User: What surface does the binder cover on this target, the nickel uptake substrate-specific transmembrane region from Gemmata? The design is a 66-residue minibinder.

Target, possibly a single domain: MPRRYLIALPFVALIAGCGERQPEFAVVEGTITRNGRPAAHIEVAFYADENTQGPRTSGTTDANGRYQLLTETGQVGAVAGRYRVCLYDRAPALLVSANRLSLTPAQAQKLPAEVAAKLPSTNGRSSSRVPDPYTRPWETPLRAEVRPGTQALDFQIP

Starting binder: SELSPEEWDVFLAVLFDQLYDPIEEIARRPGARARRRLRALADFFEDLGSREYARETRAAARRVRR

The two are predicted to dock like this:
């Protein structure tokens, strides 16, 4: 009676928990640079390769060009594995908003021609800081290997 | 209704990044006109409250050859 009950209890415990692990998310942060300088308002997106079972995770750089990855559900980081990395220039949307809200009328009236060329116009056209291939998961040359723990992964915009 | 200080810093950083290539192109040109254009850009950044970007743009103006 007693020993057969005890054997059954360990077996039940093994079924209940030991065989299933929660996905381990590594903390990933880093810096994006352009021309050797911090690149602000760049979205960095990690797309899992075929051999990696992880959700898309991304972050947008601050004024110092620093990002931290979060998934769409707010989970910090990335599942360990291999990733294709895309960069998206989010500055055009910011400059559209800022053009009307951030400059005083006096500043807007004294706008240097070089600055005016970079702000939205009637045509609404603005050049991207990021080359087109870097915006596409199957064309981007950027790769990352995410290991367990905490790491910094830095990228340069060519 | 206004940009926060953090949002303003991002706006300034983006604007300067967008101007990096034009600034370097102007700085490669000789003469007083190129220097004046760079100083006008530096003054613009000073008016926006960025002493750092103004200083860097003035450094570019000093690189302009006669």
């Amino acid at each position: 009676m007693p020993r057969r009950y005890l054997i059954a209890l360990p077996f039940v415990a093994l079924i209940a928990g030991c065989g299933e692990r929660q996905p381990e998310f590594a903390v990933v942060e880093g810096t994006i640079t352009r021309n050797g300088r911090p690149a602000a308002h760049i979205e960095v997106a990690f797309y899992a390769d075929e051999n990696t079972q992880g959700p898309r995770t991304s972050g947008t750089t601050d004024a110092n060009g620093r990002y931290q990855l979060l998934t769409e559900t707010g989970q910090v980081g990335a599942v360990a594995g291999r990733y294709r990395v895309c960069l998206y220039d989010r500055a055009p949307a910011l400059l559209v908003s800022a053009n009307r809200l951030s400059l005083t009328p006096a500043q807007a009236q004294k706008l240097p021609a070089e600055v005016a060329a970079k702000l939205p116009s009637t045509n609404g056209r603005s050049s991207s800081r990021v080359p087109d291939p870097y915006t596409r998961p199957w064309e981007t040359p950027l790769r990352a290997e995410v290991r367990p723990g905490t790491q910094a992964l830095d990228f340069q915009i060519p | 209704s206004e940009l926060s200080p953090e949002e303003w810093d991002v706006f300034l950083a983006v604007l300067f990044d967008q101007l990096y290539d034009p600034i370097e192109e102007i700085a490669r040109r000789p003469g007083a006109r190129a220097r004046r254009r760079l100083r006008a850009l530096a003054d613009f950044f000073e008016d926006l409250g960025s002493r750092e970007y103004a200083r860097e743009t003035r450094a570019a103006a000093r690189r302009v050859r006669r």

Advisor: Binder helix 1 runs across the target's arginine-rich loop at R34 to R37, a patch around H41 and A63, and nonpolar helical residues including L95 and V115. Binder helix 2 lies against the target's Q107 to V115. All structures and binding outcomes here are computed, not measured. Each trial is compared with the incumbent, the best design so far.

User: What does the binder replacement V10->I do?

Advisor: V10, in helix 1, rests against the target's H41, D62, A63 and L94. Predicted affinity is about unchanged, so the starting design remains the incumbent. Isoleucine keeps those contacts except D62, suggesting that a similar branched side chain fits without adding much.

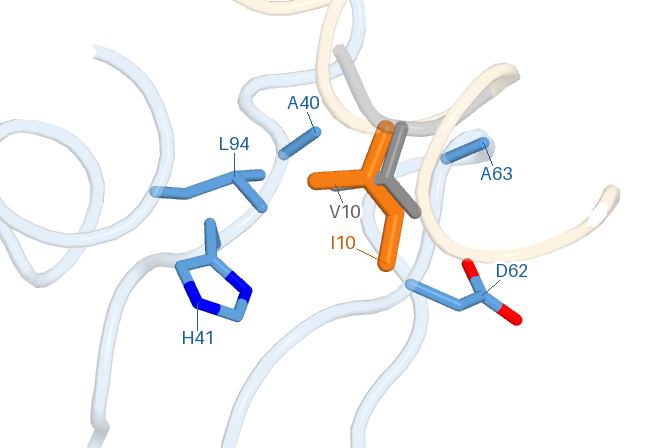
V10->I near the target's H41, A63 and L94, with the old side chain gray, the new one orange and target residues blue. Throughout, dashed lines are the polar contacts of just the one model drawn; the text goes by what most predictions agree on, which may be fewer bonds.

User: And L3->I?

Advisor: L3, in the binder's opening loop, touches the target's A98. The replacement is predicted to be tolerated, with no real gain, and is not kept. Isoleucine also meets A98, so branching seems to matter little here.

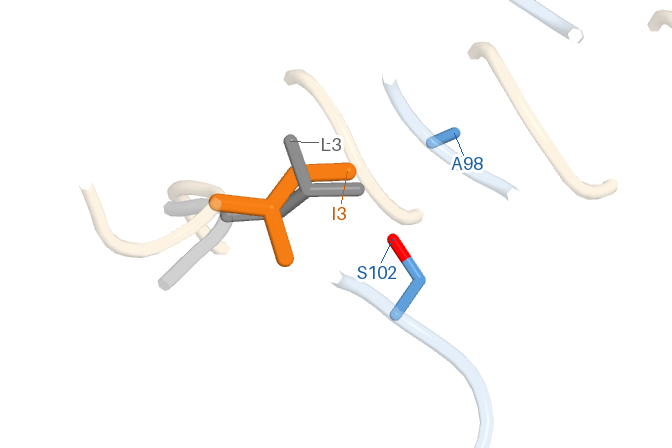
L3->I beside the target's A98 and S102.

User: What about V10->F with I26->L?

Advisor: V10 occupies the target's H41 patch, while I26, also in helix 1, touches the target's E114. The pair is strongly disfavored by the calculation. Leucine still meets E114, but phenylalanine retains only D62 and A63. The ring may be too bulky, though either replacement could be responsible.

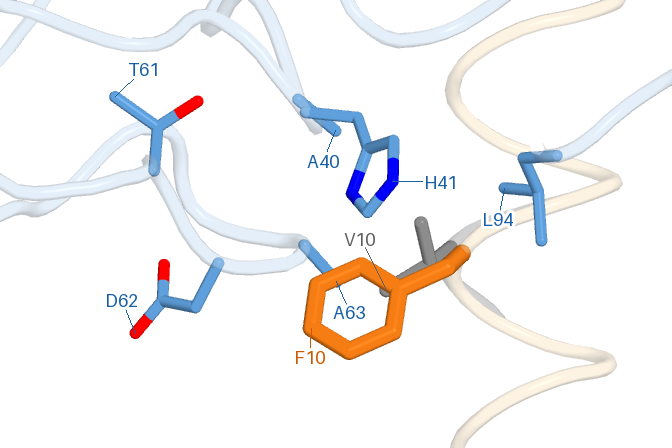
V10->F among the target's H41, D62, A63 and L94.

User: How does A13->F fare?

Advisor: A13, in helix 1, sits against the target's A63. The variant is far less likely to bind, by the model. No reliable bound arrangement emerges, so new contacts cannot be described. Plausibly, a gap suited to a methyl group cannot hold a ring.

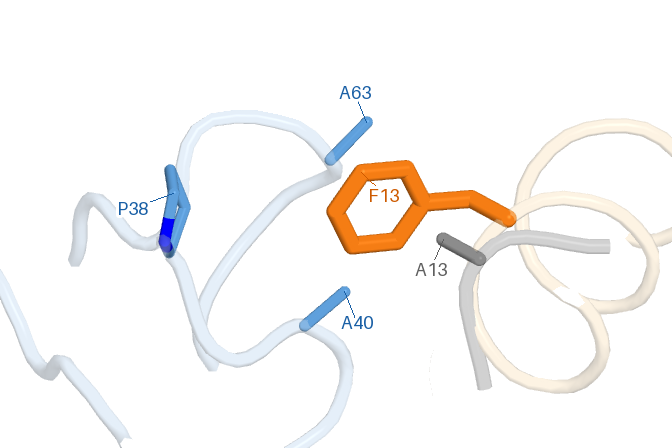
A13->F near the target's P38, A40 and A63.

User: What happens with D21->E?

Advisor: D21, in helix 1, forms a salt bridge with the target's R34. Predicted affinity rises, making this the incumbent. Glutamate keeps the bridge and adds a hydrogen bond to the target's N35, although binder D47 loses a backbone hydrogen bond with the target's Q107. The extra methylene probably lets the carboxylate reach both loop residues.

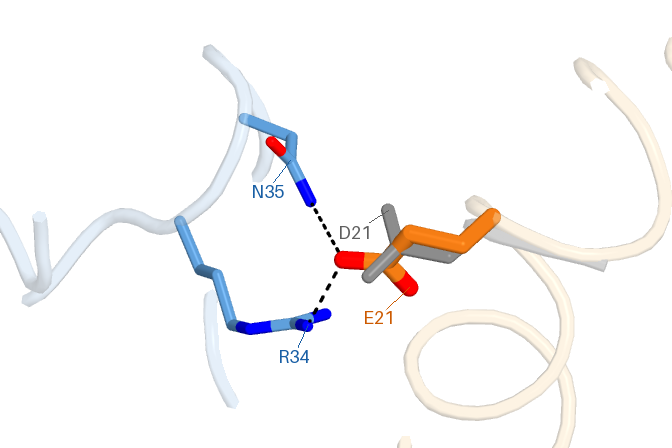
D21->E with the target's R34 and N35.

User: And D17->E?

Advisor: D17, in helix 1, pairs with the target's R34 and R129 and makes a backbone hydrogen bond with R34. This variant is far inferior by the score. Both salt bridges survive, but the hydrogen bond goes, and binder V14, F16 and Y20 lose the target's R129, R37 and N35, respectively. Here the added length may push the helix off its neighboring contacts.

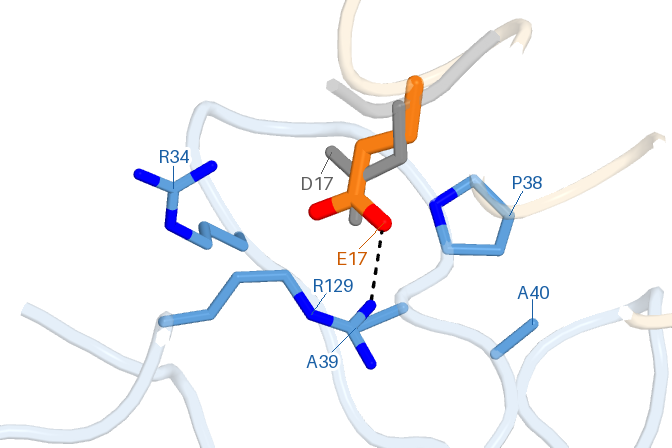
D17->E near the target's R34 and R129.

User: What of Y20->M with L41->M?

Advisor: Y20, in helix 1, lies on the target's N35 and R37; L41, in helix 2, touches the target's P112 and E114. Predicted affinity falls sharply. M20 retains only R37, while M41 meets the target's L111, P112 and V115. Losing tyrosine's broad face against the loop may be costly, but the two effects cannot be separated.

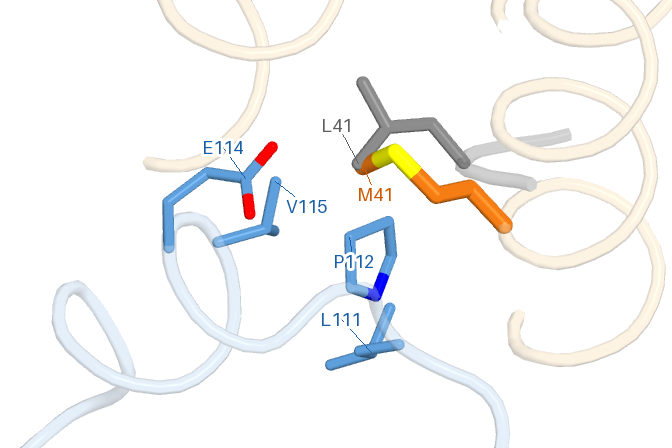
L41->M beside the target's L111, P112, E114 and V115.

User: Does D9->E change anything?

Advisor: D9, in helix 1, only grazes the target's A63. The calculation is essentially indifferent, and the incumbent stands. Glutamate is equally peripheral, presumably finding no partner with its extra reach.

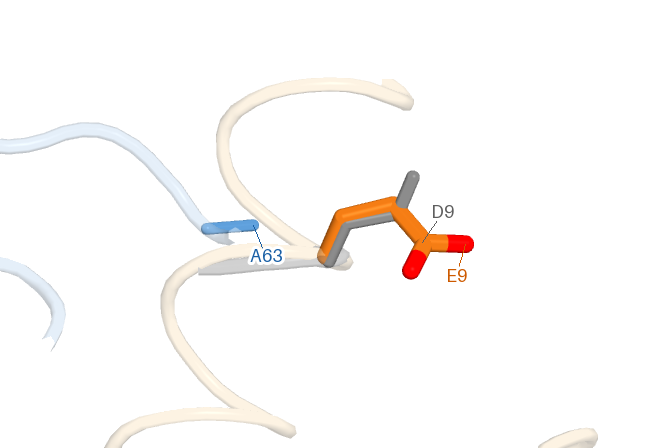
D9->E near the target's A63.

User: How about L41->P with L48->M?

Advisor: Both are in helix 2, where L41 contacts the target's P112 and E114, and L48 brushes the target's L103 and Q107. The pair is predicted to be advantageous and becomes the incumbent, carrying E21 forward. P41 meets L111 and P112, and M48 settles onto L103. Helix 1 contacts shift too: binder L15 trades the target's V115 for P120, and binder L19 trades the target's E114 for K118 and L119.

Proline usually disrupts helices, but here it may reshape helix 2 to suit this nonpolar surface, while flexible methionine reaches a leucine. Neither can be credited alone.

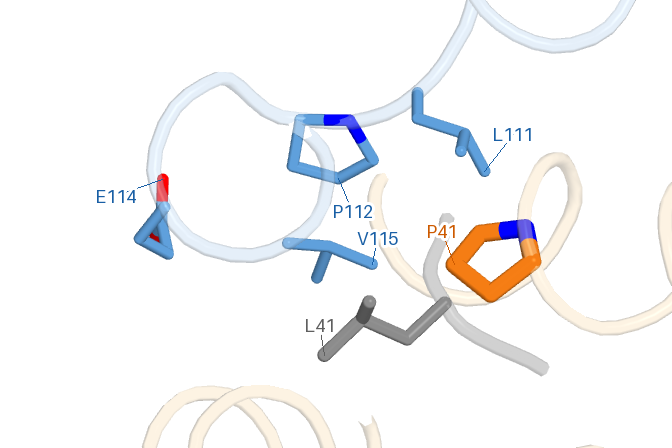
L41->P beside the target's L111, P112, E114 and V115.

User: What do L19->Y and P22->A do together?

Advisor: In helix 1, L19 nestles against the target's V115, K118 and L119, and P22 against the target's E114, V115 and K118. The variant is much less likely to bind, by the model. Tyrosine contacts the target's L111 and V115, alanine scarcely reaches the surface, and binder D17 loses its hydrogen bond with the target's R34. Enlarging one side chain while shrinking its neighbor may spoil a close fit.

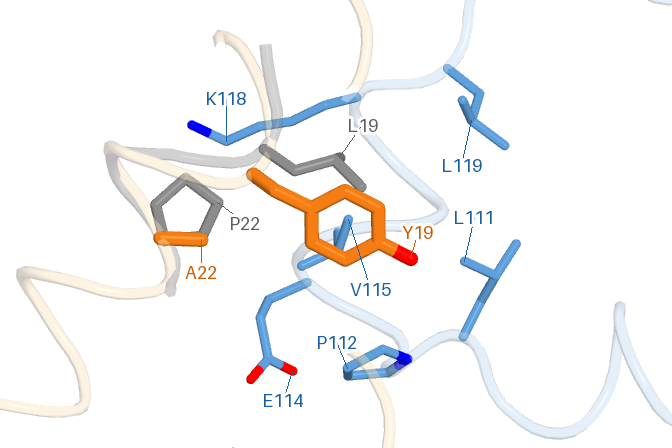
L19->Y and P22->A near the target's L111, V115, K118 and L119.

User: And E2->A with Q18->W?

Advisor: E2, in the opening loop, skims the target's L101; Q18, in helix 1, lightly touches the target's L95, K118, P120 and S126. Together they are predicted to be very damaging. Alanine has no persistent contact, while tryptophan lies against the target's L95, P120 and R129. These added contacts do not explain the loss.

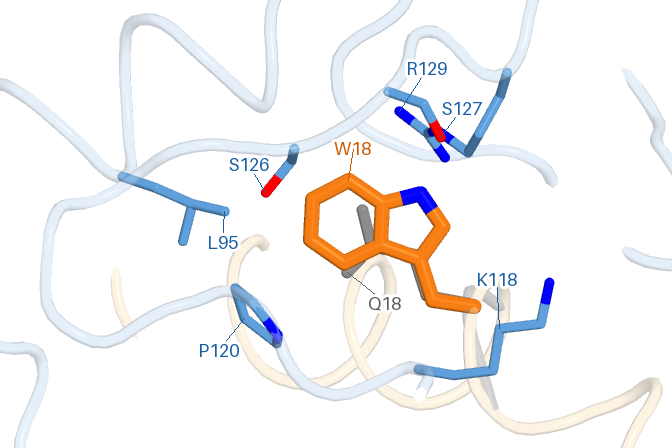
Q18->W among the target's L95, P120 and R129.

User: What about the binder's R37->S?

Advisor: This helix 2 arginine leans on the target's P112 and forms a salt bridge with its E114. Predicted affinity falls. Serine hardly reaches P112 and loses the bridge, suggesting that the position benefits from length and positive charge.

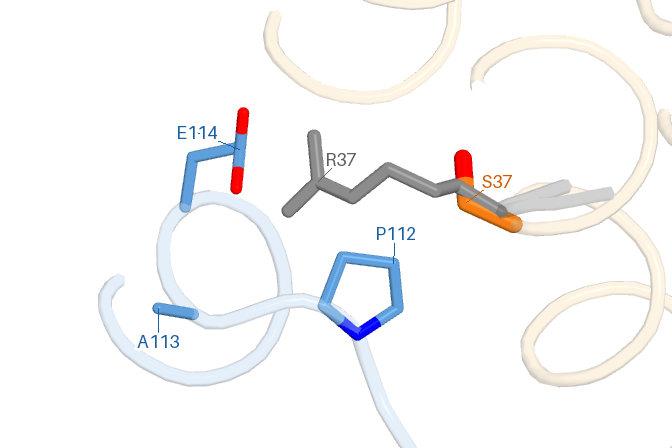
Binder R37->S near the target's P112 and E114.

User: How does E56->T compare?

Advisor: E56, in helix 3, makes a salt bridge with the target's R37. The variant is about level by the score and is not adopted. Threonine only brushes that arginine, so this bridge appears dispensable, perhaps because water competes for the charges.

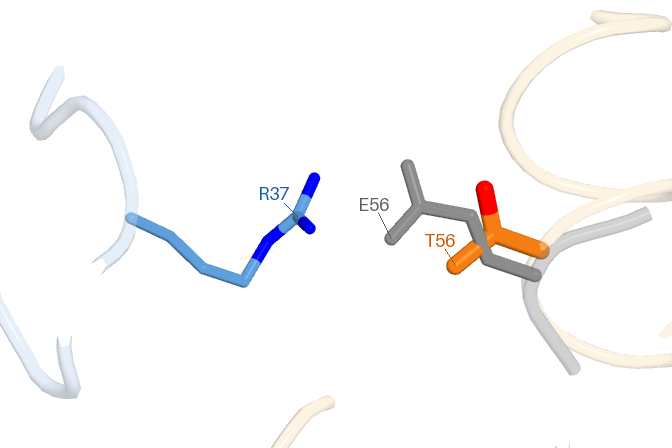
E56->T beside the target's R37.

User: What follows from V10->A with F44->D?

Advisor: V10 sits in the target's H41 patch, and F44, in helix 2, covers the target's Q107 and L111. The calculation heavily disfavors the pair and yields no dependable placement of the binder. Trimming one nonpolar contact and putting a charge at another could each do harm.

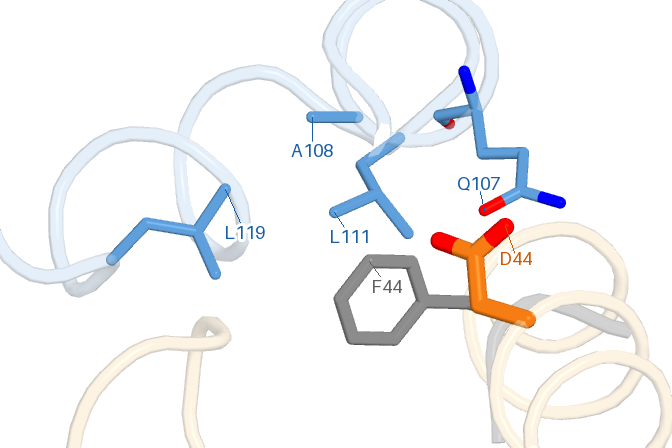
F44->D, with the variant overlaid on the incumbent's pose, near the target's Q107 and L111.

User: And Q18->Y with P22->I?

Advisor: Q18 has only glancing contacts around the target's L95 and P120, while P22 rests on the target's E114, V115 and K118. Predicted affinity falls steeply. Tyrosine hydrogen-bonds to the target's D89 and the backbone of its S127, but isoleucine lacks the V115 contact. Binder L15 also loses the target's P120, and binder L19 the target's K118 and L119. The new bonds may come at the expense of the surrounding fit, though neither replacement is isolated.

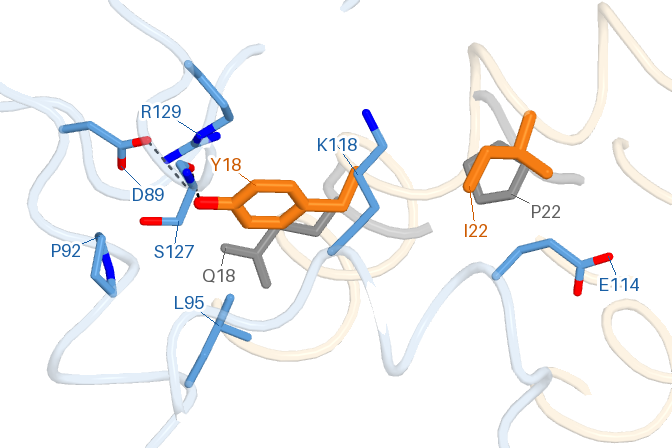
Q18->Y and P22->I near the target's D89, E114, K118 and S127.

User: What does V10->E do?

Advisor: V10 contacts the target's H41, D62, A63 and L94. The replacement is predicted to be damaging. Glutamate hydrogen-bonds to H41 but gives up L94 and places a negative charge beside D62. Along with the isoleucine result, this suggests a preference for modest nonpolar side chains.

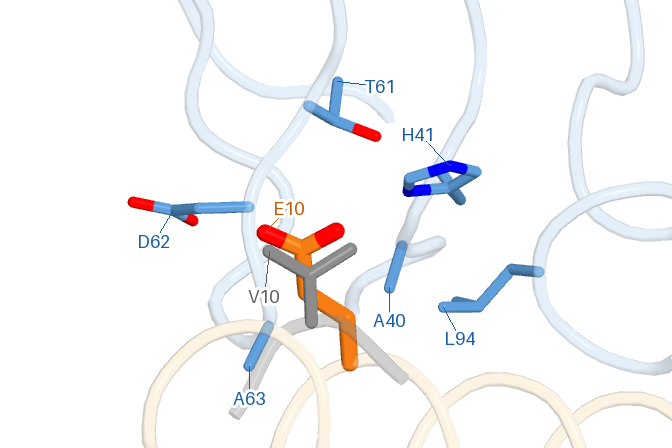
V10->E among the target's H41, D62, A63 and L94.

User: How about D47->S?

Advisor: In the incumbent, this helix 2 aspartate touches and hydrogen-bonds to the target's Q107. The variant is inferior by the score. Serine makes only faint contact, probably being too short to maintain the bond.

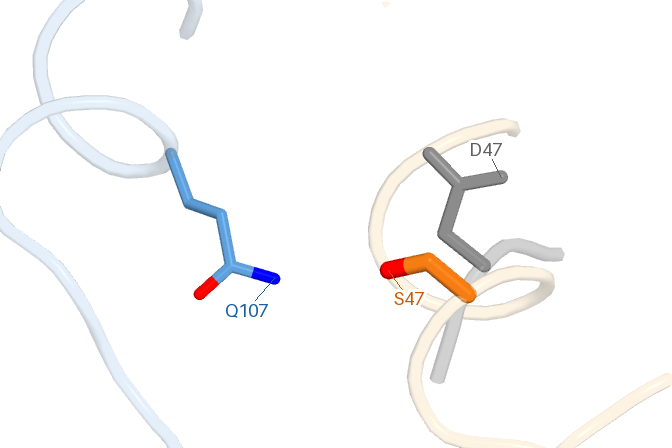
D47->S beside the target's Q107.

User: And S1->V with D17->E?

Advisor: S1, at the binder's tip, grazes the target's L101; D17 bridges the target's R34 and R129 and hydrogen-bonds with R34. The pair is disfavored by the calculation. Valine just brushes the target's N99. Glutamate keeps both bridges and touches the target's A39, but again lacks the hydrogen bond. Binder Y20 loses the target's N35, and binder E21 loses both R34 and N35. Given its earlier result alone, D17->E is the likelier cause.

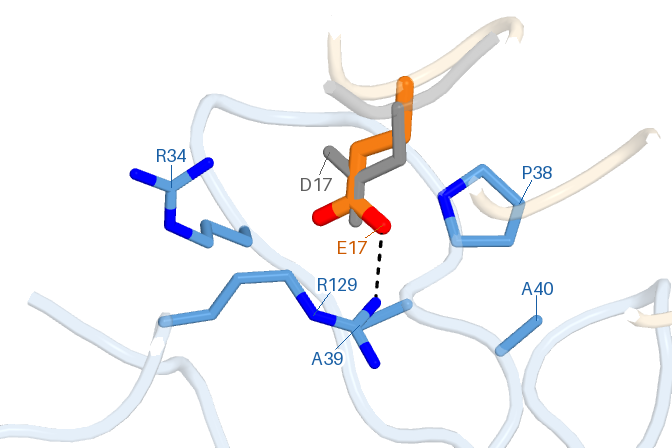
D17->E near the target's R34, A39 and R129.

User: Which design is best overall?

Advisor: The incumbent carrying D21->E, L41->P and L48->M, whose predicted affinity is far above the starting design's and whose interface is confidently modelled.

Final binder: SELSPEEWDVFLAVLFDQLYEPIEEIARRPGARARRRLRAPADFFEDMGSREYARETRAAARRVRR

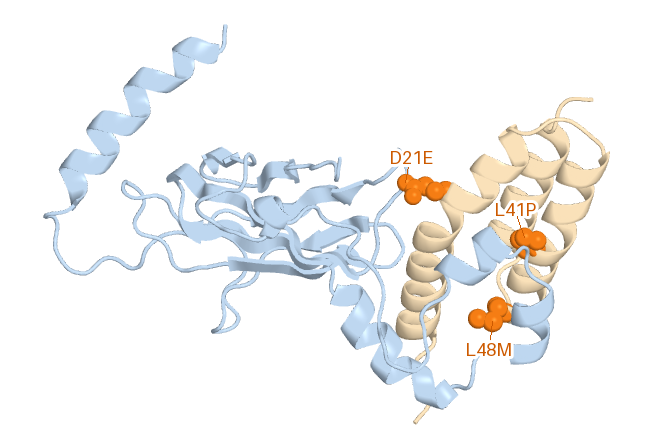
The whole final complex, with the target pale blue, the binder pale orange and side chains that differ from the start as orange spheres.

User: So what does this target want from a binder?

Advisor: The predictions favor precisely sized acids facing the target's R34: aspartate at binder position 17 and glutamate at 21. Nearby, they favor valine or isoleucine at binder position 10 and a small residue at 13. On helix 2, they favor a long positive side chain at 37 for the target's E114, and aspartate at 47 for its Q107.

Binder P41 and M48 are favored as a pair against the target's L111, P112 and L103. Binder L19, Y20, P22 and F44 also look worth preserving, though the evidence comes only from combined replacements. Binder positions 3, 9 and 56 accept the alternatives tried.

The predictions argue against a ring at binder position 13, an acid at 10, a longer acid at 17 and serine at 37 or 47. Less certainly, they discourage aromatics at 10, 18 and 19 and a charge at 44. Across these models, a new contact appears to be worth little if it unsettles those around it.